A helical minibinder against a Nudix domain protein from Melissococcus plutonius

A protein surface rich in carboxylates is well solvated, and a binder that covers it must replace the water it displaces. The site considered here, on a Nudix hydrolase domain-containing protein from Melissococcus plutonius, poses that problem. Glutamates and aspartates surround a small hydrophobic patch on a helix, with polar loops on either side.

The target sequence, which may be one domain of the protein, is: MINKVAALILKDSHLLVVKKKKNKTHFILPGGKIEIGELPKEALIRELLEEVSLSIQEDKLNYLLDFTVKSQFSEDRLNTTLYYLNSEVDYDGVCPDNEIDSLKWINVNHYNASELDSGILCYGIPEAKKILGEKENESR

The starting binder, 67 residues long, is: QPLARRLSKLAQAFAAFIDRRRVPPRLARRLNGALRRAFRRYRRSRERGGSDPAPDPEAIYREVLAQ

This is the structural model for those sequences.
């Protein structure tokens, strides 16, 4: 079992997804492995700084759910702890690193499913729509 | 304590610094870039068994301001 963390980062109806250089076939949610000695939120804070240049305090991460998928590259299973980033993201401050090939803001209501990982399709986008629907109801 | 835990604590310190200083958005972008570079340099050094001290976000911010 490989334990990972991922961030659901929204700007309006758009979700931030990344494509890593080692796997350029599908976009995934920003995040990475939980290393020995780290708590899930600690790992995600580290990964967001490294991958997308975001320095995020722990209290801005709201737990959503865990999900498990089979690894594309091994017999291992991947468990991902998903957090919603409850903070406004500065578009100009988000940039790739040497492990990230590209970043994309996808419209959760109008996207190309063939380029997206199953974690995004099965969990990321449904959770994003739920959050956006909650915000729309609150503003009424 | 394990290196991952040290790195996570450093990243948390960077986030706390930015929040406490209320850095203007335009400078925050430059500061975050500088902090990321210092963080990655520090990580690589520790992975190779080096002894570089942990980067100080205050010192890095002063460098950004001087540019």
């Amino acid at each position: 079992m490989i334990n990972k963390v991922a961030a659901l980062i929204l700007k309006d109806s758009h979700l931030l997804v990344v494509k890593k250089k080692k796997n350029k076939t599908h976009f995934i949610l920003p995040g990475g492995k939980i290393e020995i000695g780290e708590l899930p939120k600690e790992a995600l804070i580290r990964e967001l700084l490294e991958e997308v240049s975001l320095s995020i305090q722990e209290d801005k991460l709201n737990y959503l759910l865990d999900f498990t998928v089979k690894s594309q590259f091994s017999e291992d299973r991947l468990n991902t702890t998903l957090y919603y980033l409850n903070s406004e993201v500065d578009y100009d401050g988000v940039c790739p690193d040497n492990e990230i090939d590209s970043l994309k803001w996808i419209n959760v209501n109008h996207y190309n499913a063939s380029e997206l990982d199953s974690g995004i399709l099965c969990y990321g986008i449904p959770e994003a729509k739920k959050i956006l629907g909650e915000k729309e109801n609150e503003s009424r | 304590q394990p290196l991952a835990r040290r790195l996570s604590k450093l990243a948390q310190a960077f986030a706390a610094f930015i929040d406490r200083r209320r850095v203007p958005p335009r400078l925050a972008r430059r500061l975050n870039g500088a902090l990321r570079r210092a963080f990655r340099r520090y990580r690589r050094s520790r992975e190779r068994g080096g002894s570089d001290p942990a980067p100080d976000p205050e010192a890095i911010y002063r460098e950004v301001l001087a540019q």

All the structures and outcomes that follow are computed, from predicted complexes assessed at the interface, and none is measured.

Two binder helices meet the site. The first lies across the target's Glu42, Ile45 and Leu49 and reaches its Ser55 to Gln57 loop. The second points arginines toward the target's Glu50, Asp90 and Asp97. Each variant is made from the working design, the best so far, and compared with it.

The first variant combines A15E and D19L in the first helix, and the modelled interface deteriorates sharply. The binder's Ala15 had fitted against the target's Ser55, Ile56 and Gln57, while its Asp19 hydrogen-bonded to Gln57. The variant cannot be placed reliably on the target. Glutamate may be too large for the alanine's space, and leucine cannot make the hydrogen bond, but the two effects cannot be separated.

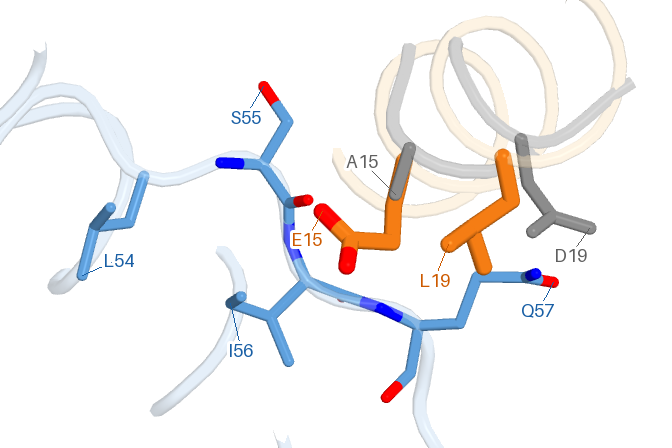
A15E and D19L laid onto the earlier pose beside target Leu54 to Gln57, with old side chains gray, new ones orange and target residues blue, as in all close-ups. Here and below, any dashes link polar atoms that lie close in one sampled model; the description keeps to bonds found in a majority of the models.

With F39I, in the second helix, the modelled interface improves. The binder's Phe39 had spread over the target's Arg46, Leu49 and Glu50, whereas isoleucine touches only Leu49. The binder's Asp19 also loses its hydrogen bond to the target's Gln57. Fewer contacts do not obviously explain a gain, though a smaller side chain may avoid crowding two charged residues. This variant becomes the working design.

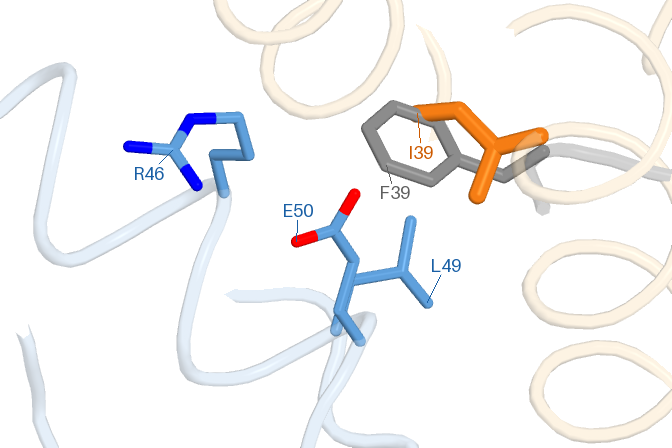
F39I with the target's Arg46, Leu49 and Glu50.

Q12N and I18L together, both in the first helix, make the modelled interface much worse. The binder's Asn12 keeps the glutamine's contact with the target's Ile45 and adds a hydrogen bond to the backbone of Glu58. Residue 18 only grazes the target's Ser55 in either form. Elsewhere, the binder's Arg5 and Phe14 lose their packing against the target's Gly37 and Leu49, respectively. These modest-looking mutations may shift the helix, at a cost that one new hydrogen bond does not repay.

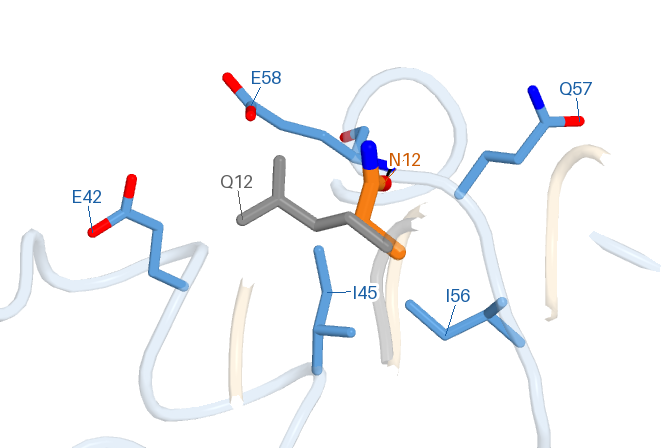
Q12N with the target's Glu42, Ile45 and Ile56 to Glu58.

The single mutation R43D causes a large deterioration in the modelled interface. The binder's Arg43, on the second helix, had formed a salt bridge with the target's Glu50, despite lying near the like charge of the target's Arg46. With aspartate, no dependable arrangement of the complex emerges. The likely reason is that a short acidic side chain gives up the bridge and may also repel Glu50.

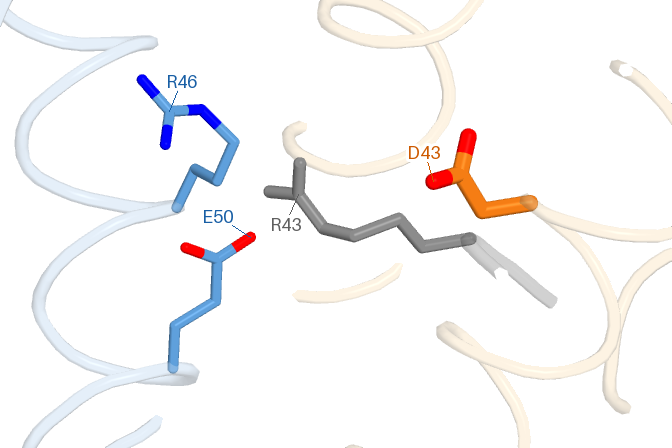
R43D with the target's Arg46 and Glu50.

When D19E is paired with R36I, the modelled interface deteriorates severely. The binder's Asp19 had simply rested against the target's Gln57. Its Arg36, in the second helix, had hydrogen-bonded to the target's Ser53 and to the backbone of Glu50, Glu51 and Cys95. The variant's position is too uncertain to yield contacts. Isoleucine offers no hydrogen bonds to this polar recess, which makes it the likelier cause, although it is not tested alone.

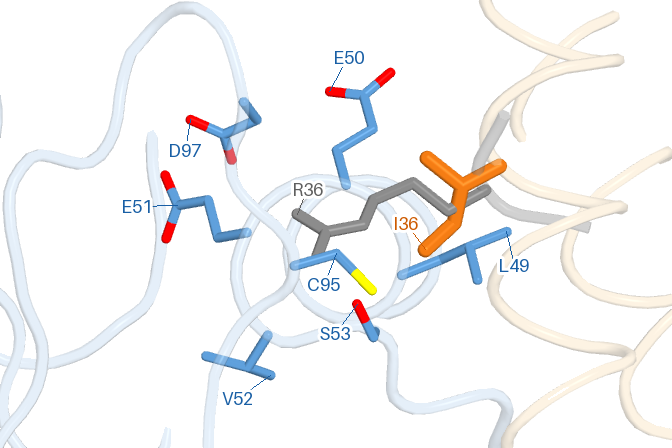
R36I with the target's Leu49 to Ser53, Cys95 and Asp97.

L35F with I39R leaves the modelled interface far poorer. In the working design these residues sit a turn apart on the second helix, Leu35 brushing the target's Ser55 and Ile39 lying against its Leu49. The prediction no longer settles on a binding mode. Both replacements add bulk between the proteins, and arginine could also bring positive charge near the target's Arg46, so either might be responsible.

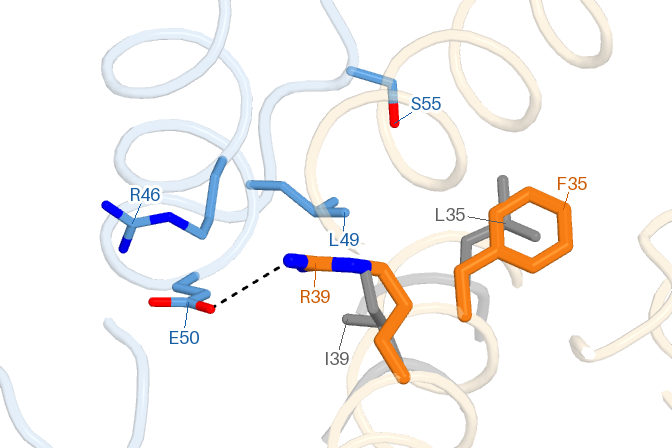
I39R and L35F with the target's Arg46, Leu49, Glu50 and Ser55.

The next variant carries S8E and D19L, and the modelled interface deteriorates greatly. The binder's Ser8, in the first helix, had hydrogen-bonded to the target's Glu38 and the backbone of Glu42, while its Asp19 touched Gln57. No trustworthy complex is predicted for the variant. A carboxylate between two target glutamates is a plausible source of repulsion. However, D19L has now appeared in two unfavorable variants and cannot be cleared.

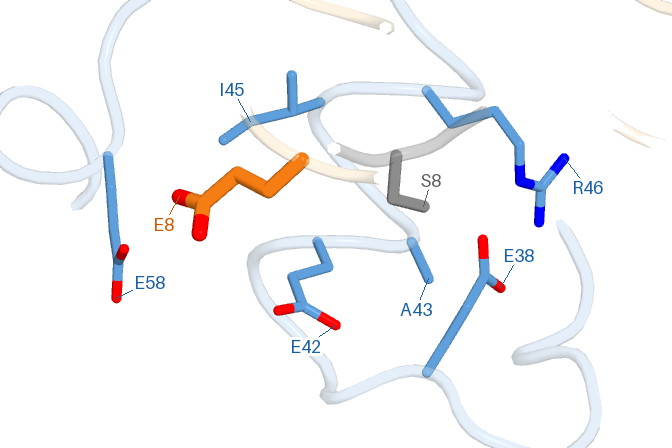
S8E among the target's Glu38, Glu42, Ile45, Arg46 and Glu58.

Introducing Q12K and R29N improves the modelled interface. Like the glutamine before it, the binder's Lys12 lies against the target's Ile45, but it also forms salt bridges with Glu42 and Glu58. Lysine suits such a boundary, since its methylene groups can cover a hydrophobic residue while its charged tip reaches the acids beyond. On the binder's second helix, Asn29 gives up the arginine's salt bridge with the target's Asp90 and stays against Gly93. The lysine's bridges are an attractive explanation, but the gain belongs to the pair, and both mutations enter the working design.

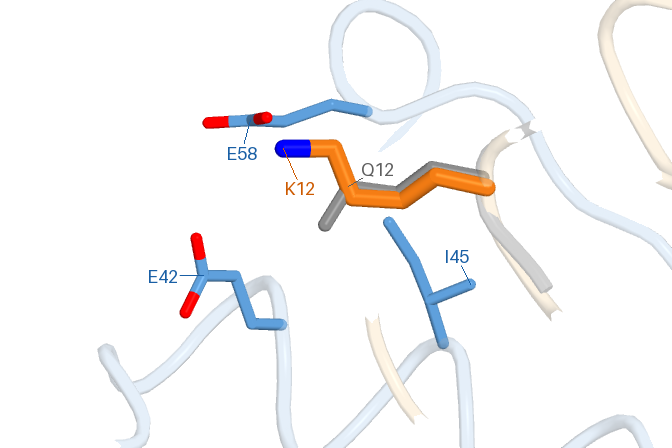
Q12K with the target's Glu42, Ile45 and Glu58.

Under R43Y the modelled interface deteriorates markedly. The binder's Tyr43 finds no lasting partner, so the salt bridge to the target's Glu50 disappears, and the binder's Arg40 also stops packing against the target's Asp97. Tyrosine removes the like charge near the target's Arg46 without adding an acid, yet it too fares badly. Together with the aspartate result, this suggests that the bridge is worth more than the neighboring repulsion costs.

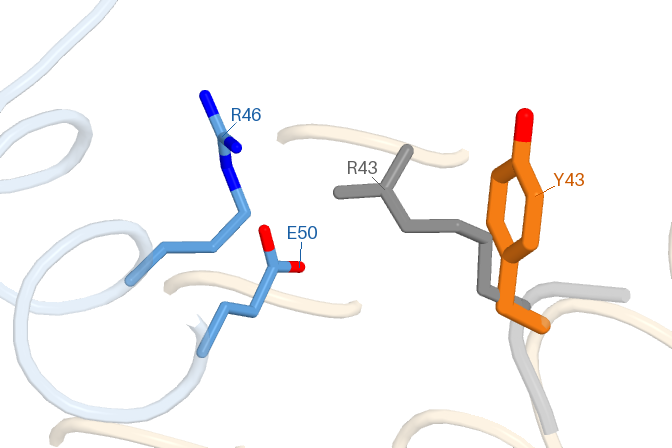
R43Y with the target's Arg46 and Glu50.

R36S and I39N, both in the second helix, yield an improved modelled interface. The binder's Arg36 had reached across the target from Leu49 to Asp97, with several backbone hydrogen bonds. Serine makes a compact pair of hydrogen bonds, to the target's Ser53 and the backbone of Leu49, and the binder's Asn39 keeps the isoleucine's contact with Leu49.

The effects spread along both helices. The binder's Ala11 now meets the target's Leu49, its Asn32 bonds to the backbone of Ser55, and its Arg40 packs against Asn98. In exchange, the binder's Ser8 loses both hydrogen bonds and its Arg5 loses packing against the target's Gly37. Two smaller side chains may let the binder settle differently over the patch. Both are carried forward.

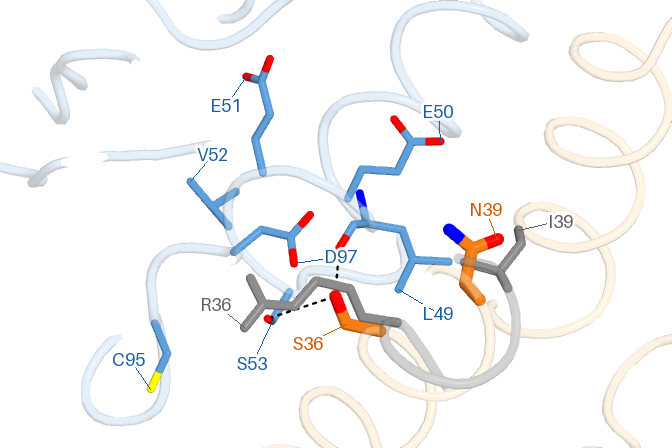
R36S and I39N with the target's Leu49 to Ser53, Cys95 and Asp97.

R40N alone brings a steep deterioration of the modelled interface. From the second helix, the binder's Arg40 had lain against the target's Asp97 and Asn98 and formed a salt bridge with Asp97. With asparagine, the binder's placement becomes uncertain. A short neutral amide probably lacks both the reach and the charge to hold this acidic loop.

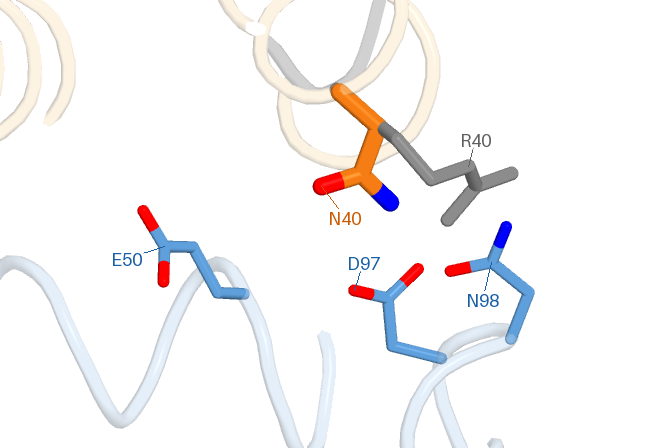
R40N laid onto the earlier pose, with the target's Glu50, Asp97 and Asn98.

Combining S8A with S36R makes the modelled interface considerably worse. The binder's Ala8 keeps the serine's contact with the target's Glu42 but loses Glu38. The restored Arg36 touches more of the target and bonds to the backbone of Pro96, but the serine's hydrogen bonds to Leu49 and Ser53 are gone. So is the bond from the binder's Asn32 to the backbone of the target's Ser55. The result is consistent with a preference for a small polar residue at position 36, though S8A may share the cost.

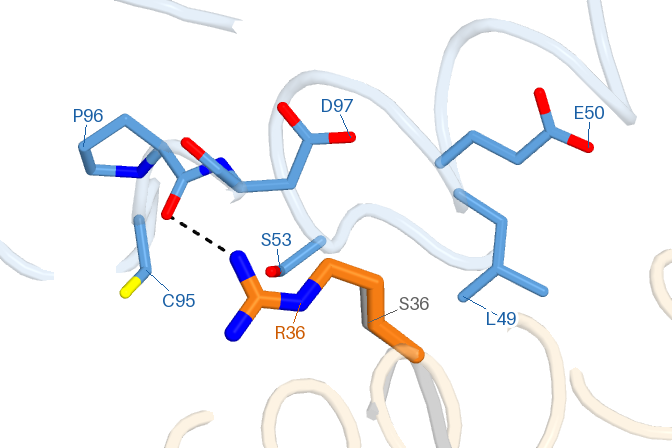
S36R with the target's Leu49, Glu50, Ser53 and Cys95 to Asp97.

For A16L with N32D, the modelled interface deteriorates drastically. The binder's Ala16, in the first helix, had only skimmed the target's Gln57. Its Asn32, in the second, had hydrogen-bonded to both the side chain and backbone of the target's Ser55. The variant has no well-defined pose. Aspartate matches asparagine in shape but cannot donate a hydrogen bond and brings negative charge to an acidic surface. The added bulk of leucine may also contribute.

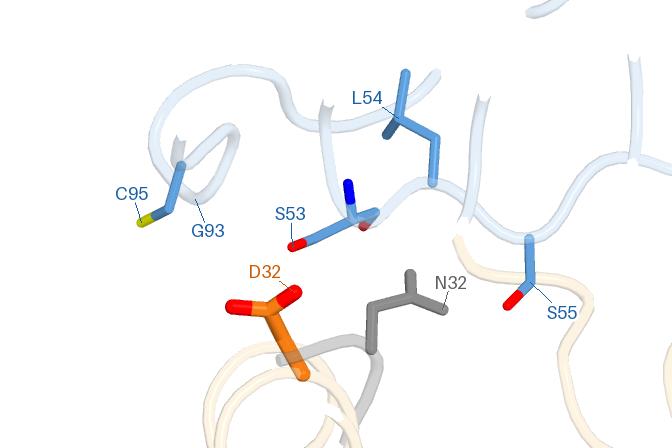
N32D laid onto the earlier pose, with the target's Ser53 to Ser55, Gly93 and Cys95.

I18V and R44K together cause the modelled interface to deteriorate. The binder's Val18 remains marginal to the target's Ser55, while Lys44, on the second helix, loses the arginine's hydrogen bond to the target's Asn98. The binder's Asn32 also loses both bonds to Ser55, and its Arg40 no longer packs against Asn98. Conservative mutations at the edge can apparently disturb more central contacts, although it is unclear which one does so here.

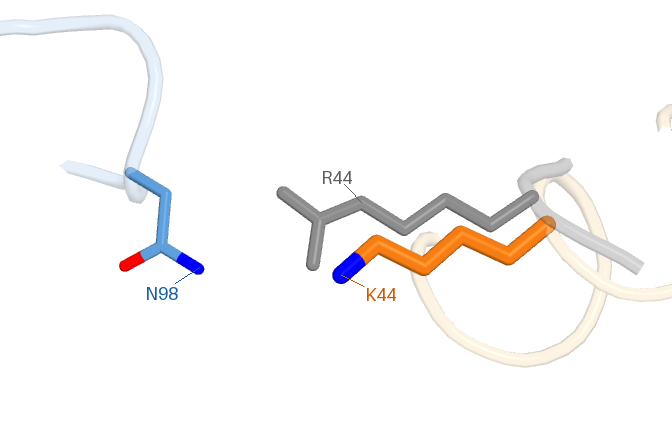
R44K with the target's Asn98.

With D19E and R44E, the modelled interface is essentially unchanged. Binder residue 19 stays at the fringe of the target's Gln57, and Glu44 hydrogen-bonds to the target's Asn98 as arginine did. An amide can both donate and accept hydrogen bonds, which may explain why a charge reversal is tolerated beside it. The tolerance of D19E here also points toward R36I as the cause of the earlier loss. The working design stays as it is.

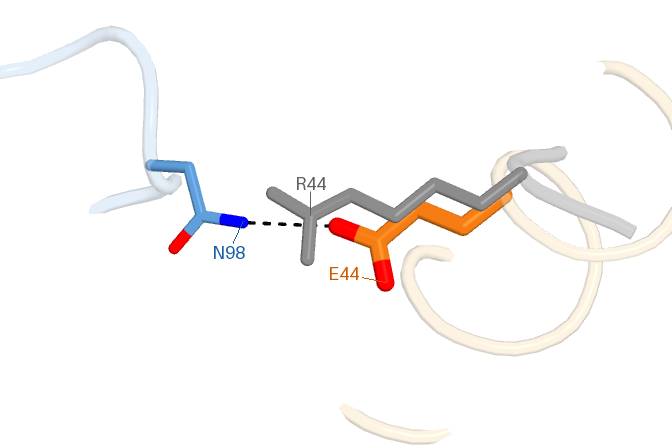
R44E with the target's Asn98.

A4L and P25L produce a pronounced deterioration in the modelled interface. The binder's Leu4, early in the first helix, retains the alanine's contacts with the target's Glu35 and Glu38 and adds Arg46. In the second helix, Leu25 reaches the target's Asp90, where proline had no persistent contact. The binder's Asn32 again loses its bond to the backbone of the target's Ser55. Both new contacts press hydrocarbon against charged residues, possibly displacing water without compensation, and removing proline may alter the helix.

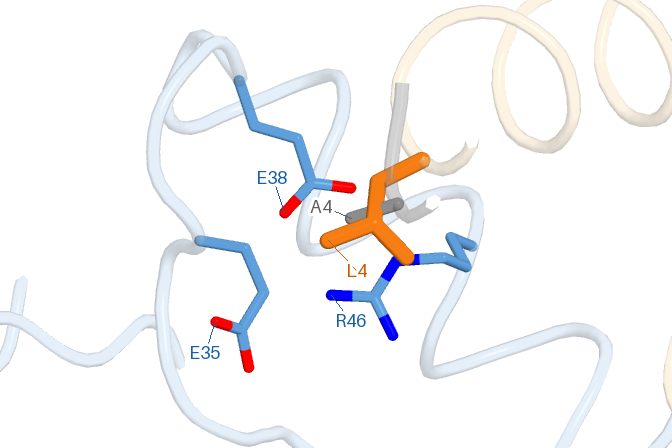
A4L with the target's Glu35, Glu38 and Arg46.

The best design overall is the working design reached with R36S and I39N. It differs from the start by Q12K, R29N, R36S and F39N, and its modelled interface is much improved and confidently predicted.

Its sequence is: QPLARRLSKLAKAFAAFIDRRRVPPRLANRLNGALSRANRRYRRSRERGGSDPAPDPEAIYREVLAQ

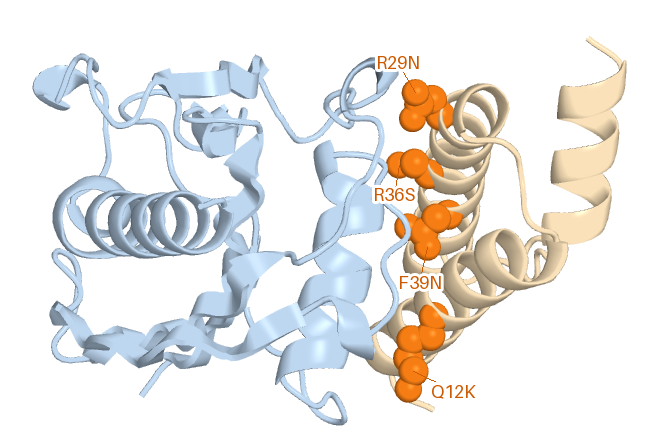
The final complex, with the target pale blue, the binder pale orange and the side chains that differ from the start as orange spheres.

The predictions favor a binder that meets the target's acids with long basic side chains. The clearest cases, each tested by single mutations, are the binder's Arg40 against Asp97 and its Arg43 against Glu50, with Glu99 as a further partner in the final model. On the first helix, Lys12 bridges the target's Glu42 and Glu58, and Arg5 also pairs with Glu42.

Between these charges, the models favor compact residues. The binder's Ala11, Phe14 and Asn39 share the target's Leu49, and its Ala15 fits against the Ser55 to Gln57 loop. Position 39 does better with isoleucine than with phenylalanine. Small polar side chains, the binder's Asn32 and Ser36, supply hydrogen bonds to the target's Ser55 and Ser53, although the evidence for them comes from paired mutations.

The predictions argue against replacing the arginines at binder positions 40 and 43. Less certainly, they disfavor acids at 8, 15 and 32, a hydrophobic residue at 36, and added bulk at 4, 16 or 35. Position 44, at the rim, appears to tolerate either charge. Across the site, well-matched chemistry appears to count for more than the amount of surface touched.